Q: The target is a response regulator transcription factor from Microbacterium, possibly just one domain of it.

Target sequence: MGASSPMIAVVIDDDAAERSSVIEVLARAGLAVHSVSPATAVESVRRYSPVVTVLSIDIPDIPDTDGFEIARRIRAESATYLVVLSTRSAQSDVILGYQSGADCYMTKPLRPLELRARVEAMLRRARRS

Starting antibody Fv, numbered sequentially along each chain: VH: QVQLQESGPGLVAPSQSLSITCTVSGFSLTSYGVNWVRQPPGKGLEWLGMIYYDGDTAYNSALKSRLSISKDNSKSQVFLKMNSLHTDDTARYYCARGRKMSLAYWGQGTTVTVSS VL: DIVLTQSPASLSASVGETVTITCRASGNIVDTLAWYQQKQGKSPQLLVYYASNLADGVPSRFSGSGSGTQYSLKINSLQPDDFGSYYCQHYLRGPFTFGGGTKLEIK

A: All structures and binding outcomes here are computer predictions rather than measurements.

Q: The first candidate changes heavy glycine 98 to alanine and light phenylalanine 96 to aspartate. The old residues graze target Asp64 and Glu69, respectively. What happens?

A: It ranks far worse than the start, with no reliable pose. An aspartate near target Glu69 may be repelled, though either replacement could be responsible.

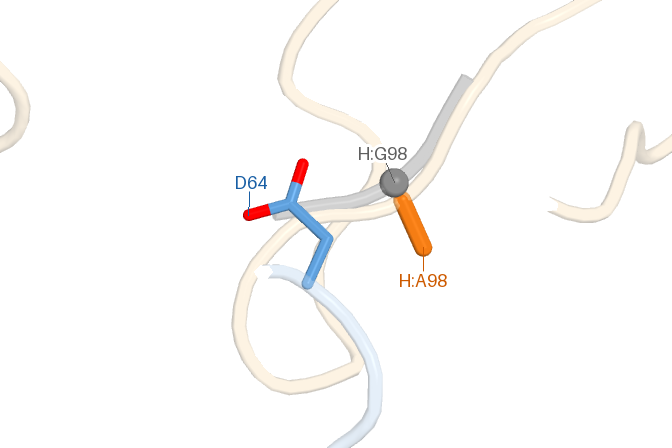
Heavy glycine 98 to alanine on the starting pose near target Asp64, with old side chains gray, new ones orange and target residues blue. These views use one predicted model apiece and draw its polar contacts as dashes; the description keeps to bonds found in a majority of the models.

Q: What about heavy serine 31 to arginine, tyrosine 53 to tryptophan and glycine 98 to arginine? Ser31 brushes target Ile62 and Thr65. Tyr53 rests on both and on Pro38 and Ala39, hydrogen-bonding to Pro38's backbone. Gly98 grazes target Asp64.

A: The trio is predicted to strengthen binding and becomes the parent, the design that later replacements build on. Heavy Arg31 forms a salt bridge with target Asp61, and heavy Arg98 with Glu69. Heavy Trp53 bonds to target Ala39's backbone and covers Ile62 and Thr65. Positive charge plausibly suits this acidic patch.

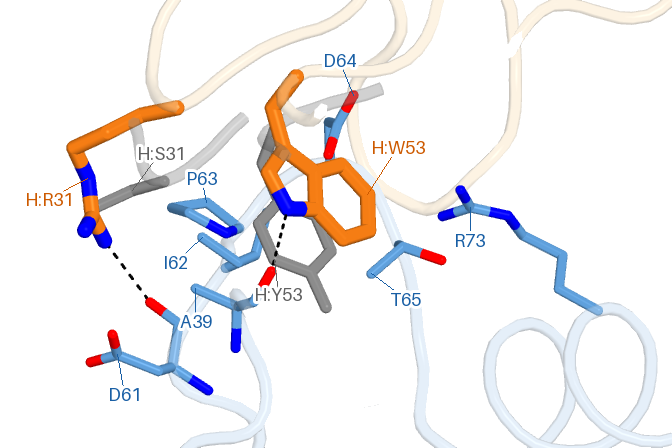
Heavy tyrosine 53 to tryptophan and serine 31 to arginine, with target Ala39, Asp61, Ile62 and Thr65.

Q: And heavy tyrosine 52 to arginine and aspartate 54 to isoleucine, with light leucine 92 to glutamine? Tyr52 hydrogen-bonds to target Glu69 and lies against Arg73, Asp54 pairs with Arg73, and Leu92's backbone bonds to target Arg72.

A: Expect a much weaker binder, with no dependable pose. Target Arg73 would lose an acidic partner and gain a positive neighbor, a likely penalty.

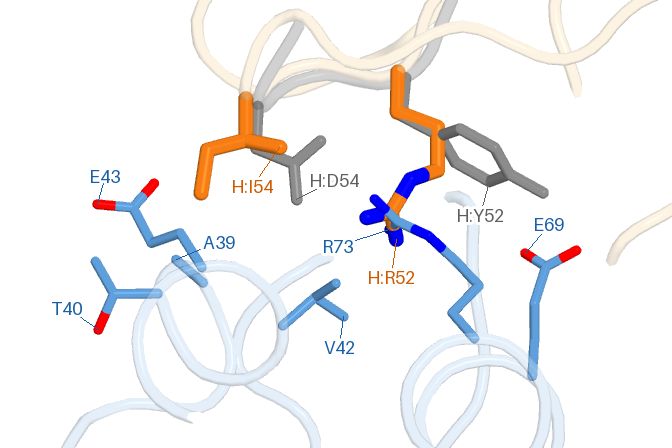
Heavy tyrosine 52 to arginine and aspartate 54 to isoleucine on the parent's pose, near target Glu69 and Arg73.

Q: How about heavy glycine 33 to phenylalanine and light tyrosine 50 to aspartate? Gly33's backbone hydrogen-bonds to target Asp64, and Tyr50 bonds to target Asp66.

A: The pair ranks far worse. Heavy Phe33 keeps the backbone bond and leans on target Asp64, while light Asp50 makes no lasting contact. Crowding or repulsion from target Asp66 could be the cause.

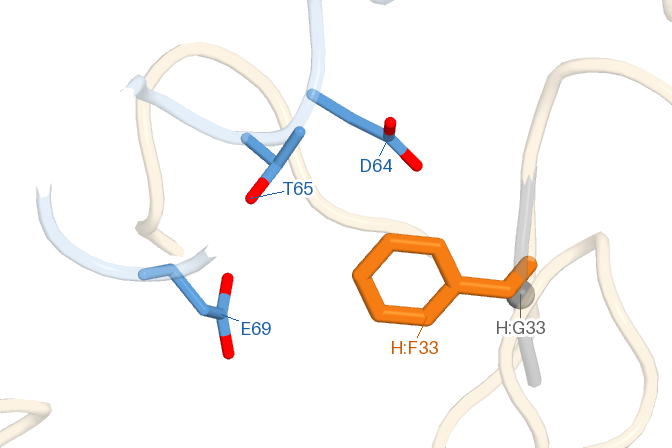
Heavy glycine 33 to phenylalanine, with target Asp64, Thr65 and Glu69.

Q: Suppose we change heavy tyrosine 32 to asparagine, heavy aspartate 54 to proline and light arginine 93 to glutamine? Tyr32 sits against target Pro63 and Asp64, Asp54 pairs with Arg73, and Arg93 skims target Arg72.

A: That is predicted to impair binding greatly. Heavy Asn32 hardly reaches the ring's old partners, heavy Pro54 touches target Ala39 instead, and light Gln93 still skims Arg72. Heavy Asp56 also loses target Arg46. Reduced packing and two missing salt bridges probably contribute.

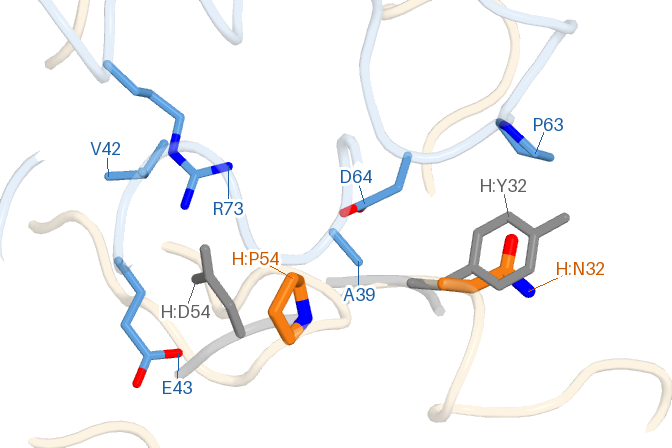
Heavy tyrosine 32 to asparagine and aspartate 54 to proline, with target Ala39, Pro63, Asp64 and Arg73.

Q: What of heavy arginine 31 to asparagine, arginine 98 to lysine and methionine 101 to histidine? The arginines pair with target Asp61 and Glu69, and Met101 lies across target Thr65, Asp66 and Glu69.

A: This candidate ranks much worse and has no trustworthy pose. Lysine keeps the charge at heavy 98, but that evidently cannot rescue the combination.

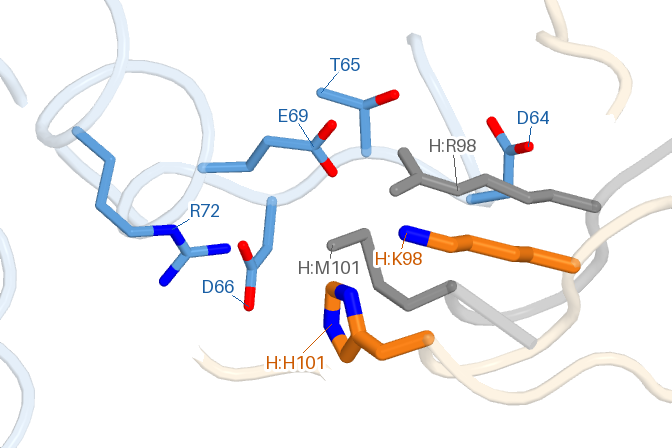
Heavy methionine 101 to histidine and arginine 98 to lysine, with target Thr65, Asp66 and Glu69.

Q: Next, heavy arginine 31 to tyrosine, heavy tryptophan 53 to methionine and light asparagine 28 to tyrosine? Arg31 holds target Asp61, Trp53 meets Ala39, Ile62 and Thr65, and Asn28 brushes target Gln99.

A: It is expected to be a weaker binder. Heavy Tyr31 only grazes target Pro63 and Asp64. Heavy Met53 touches target Ala39 and makes a backbone bond with Asp64, and light Tyr28 finds no stable partner. Losing the salt bridge and the broad ring may explain it.

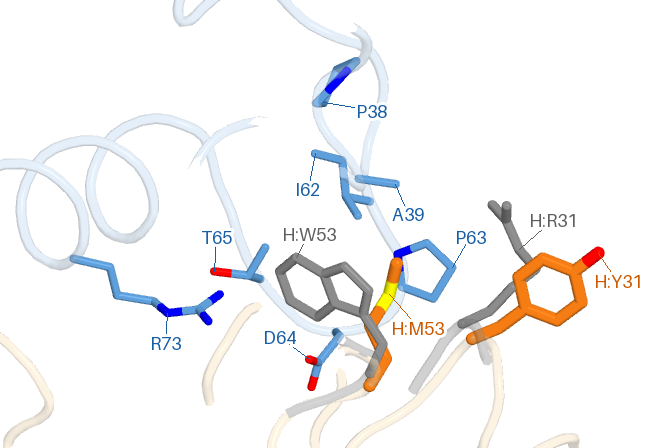
Heavy tryptophan 53 to methionine and arginine 31 to tyrosine, with target Ala39, Ile62, Pro63 and Asp64.

Q: Now heavy glycine 33 to tyrosine, heavy methionine 101 to lysine and light tyrosine 50 to lysine? Gly33 bonds to target Asp64, Met101 covers Thr65, Asp66 and Glu69, and Tyr50 bonds to Asp66.

A: These are predicted to weaken binding sharply. Heavy Tyr33 bonds to target Thr65 and Glu69, heavy Lys101 pairs with Asp66, and light Lys50 has no steady partner. Heavy Arg31, Tyr52 and Trp53 each lose a hydrogen bond, suggesting that the new contacts displace existing ones.

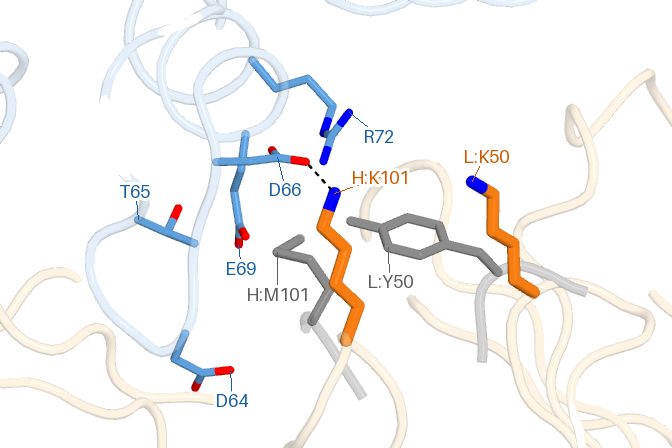
Heavy methionine 101 to lysine and light tyrosine 50 to lysine, with target Thr65, Asp66 and Glu69.

Q: How do heavy arginine 31 to tyrosine and light tyrosine 91 to phenylalanine fare? Arg31 pairs with target Asp61, and Tyr91 just reaches target Arg72.

A: They rank far worse, without a credible pose. Suspicion again falls on losing heavy Arg31, though the missing light-chain hydroxyl could matter too.

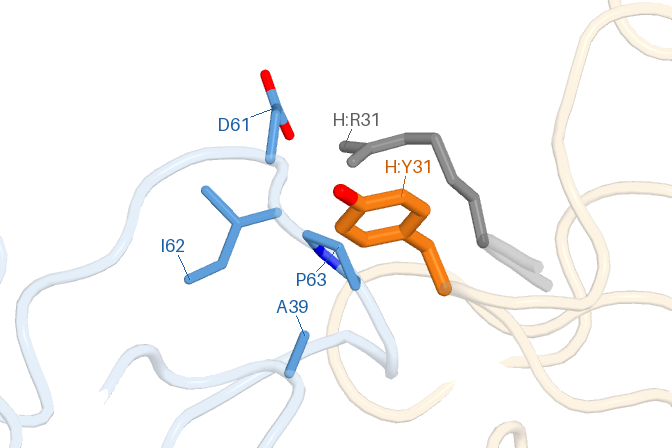
Heavy arginine 31 to tyrosine, with target Asp61, Ile62 and Pro63.

Q: What about heavy arginine 31 to serine and arginine 98 to glycine, the starting residues? The arginines pair with target Asp61 and Glu69.

A: A much weaker binder is expected. Both salt bridges vanish, heavy Ser31 merely brushes the target loop, and heavy Gly98 makes a backbone bond to target Asp64. Since heavy Trp53 remains, the earlier gain seems to need one or both arginines.

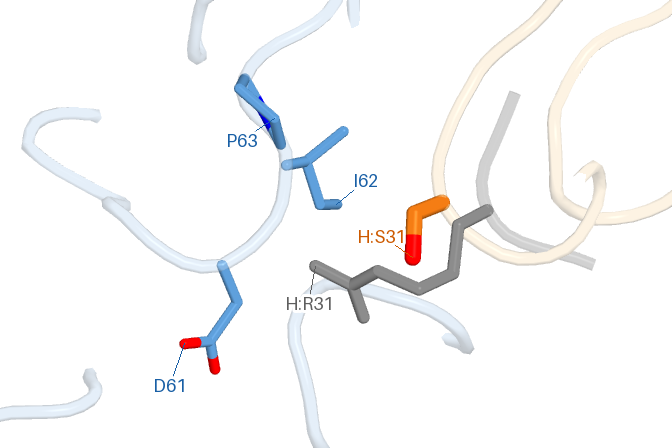
Heavy arginine 31 to serine, with target Asp61, Ile62 and Pro63.

Q: And light tyrosine 50 to arginine with arginine 93 to tyrosine? Tyr50 bonds to target Asp66, and Arg93 skims target Arg72.

A: This candidate ranks better and is the new parent. Light Tyr93 lies against target Arg72 and bonds to Gln99's backbone, while light Tyr91 gains a backbone bond to Arg72. Trading a like charge for a ring plausibly helps. Light Arg50 sits near the similarly charged target Arg88, so its contacts explain no gain.

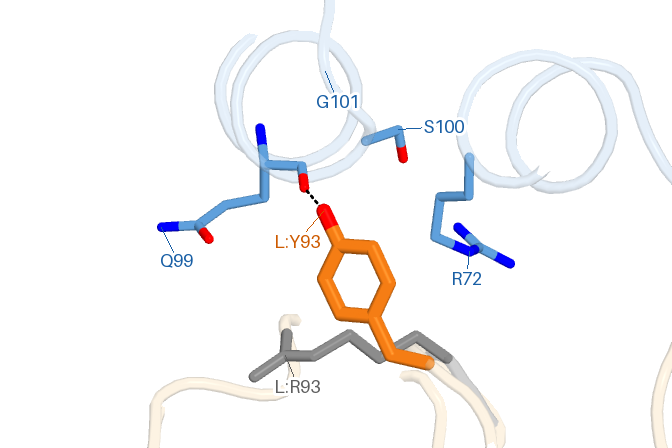
Light arginine 93 to tyrosine, with target Arg72, Gln99 and Ser100.

Q: What follows from heavy arginine 31 to phenylalanine, heavy aspartate 56 to tyrosine and light leucine 92 to glycine? Arg31 now touches target Pro63 and Asp61's backbone, Asp56 pairs with Arg46 and Arg73, and Leu92 rests on and bonds to target Arg72.

A: Binding is predicted to weaken greatly, and no pose is reliable. Removing the acid shared by two target arginines may be especially costly.

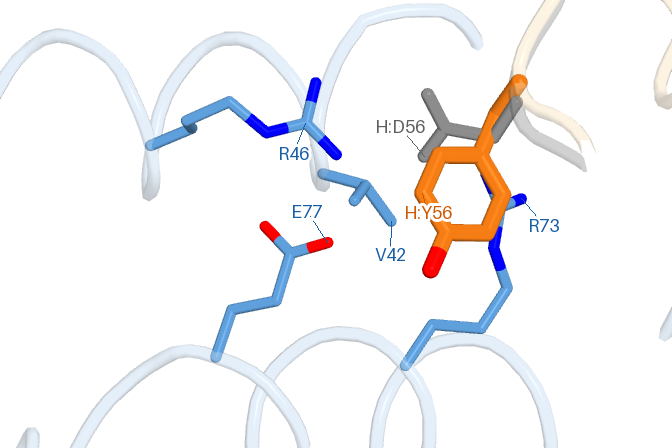
Heavy aspartate 56 to tyrosine on the parent's pose, near target Arg46, Arg73 and Glu77.

Q: How about heavy tyrosine 32 to tryptophan, heavy glycine 33 to aspartate and light phenylalanine 96 to serine? Tyr32 covers target Pro63 and Asp64, Gly33 bonds to Asp64, and Phe96 grazes target Glu69.

A: The set ranks far worse, with no convincing pose. Heavy Asp33 would bring negative charge to an already acidic patch, one possible cause.

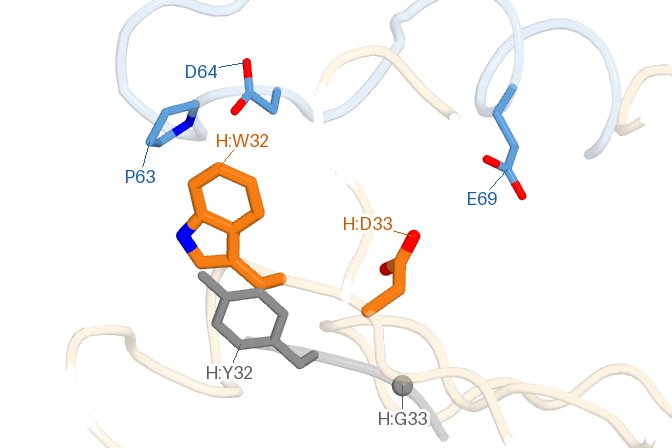
Heavy tyrosine 32 to tryptophan and glycine 33 to aspartate, with target Pro63, Asp64 and Glu69.

Q: And heavy alanine 58 to arginine with light leucine 92 to tryptophan? Ala58 has no consistent contact, while Leu92 rests on target Arg72 and bonds to it through its backbone.

A: The pair is predicted to improve binding, and both are kept. Light Trp92 retains that bond and spreads over target Arg72, Leu96 and Gln99, and heavy Arg98 adds a salt bridge to Asp64. The wider packing is the likelier reason, since heavy Arg58 only brings a like charge near target Arg73.

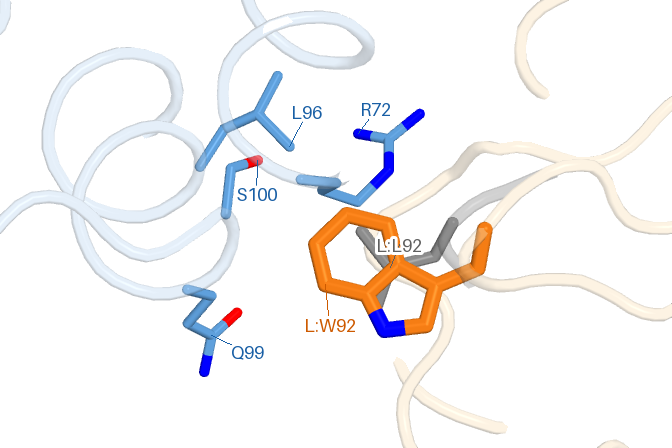
Light leucine 92 to tryptophan, with target Arg72, Leu96 and Gln99.

Q: Which design is best overall?

A: That candidate, which ranks far better than the start. It carries heavy Arg31, Trp53, Arg58 and Arg98, and light Arg50, Trp92 and Tyr93.

Final sequence: VH: QVQLQESGPGLVAPSQSLSITCTVSGFSLTRYGVNWVRQPPGKGLEWLGMIYWDGDTRYNSALKSRLSISKDNSKSQVFLKMNSLHTDDTARYYCARRRKMSLAYWGQGTTVTVSS VL: DIVLTQSPASLSASVGETVTITCRASGNIVDTLAWYQQKQGKSPQLLVYRASNLADGVPSRFSGSGSGTQYSLKINSLQPDDFGSYYCQHYWYGPFTFGGGTKLEIK

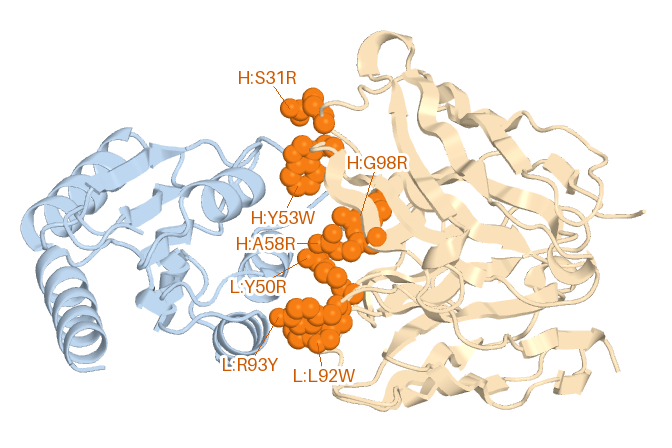
The final complex, with the target pale blue, the binder pale orange and side chains that differ from the start as orange spheres.

Q: What does this target want from a binder?

A: The predictions favor arginines at heavy 31 and 98, facing target Asp61, Asp64 and Glu69, and aspartates at heavy 54 and 56, facing target Arg73 and Arg46. They favor aromatic rings at heavy 32, 52 and 53 and at light 92 and 93, the latter pair against target Arg72. Heavy Gly33 and Met101 seem best left alone.

They disfavor acids beside the target's acidic loop, bulk at heavy 33 and removing those charged partners. Because replacements always come in groups, each position's individual contribution remains an inference.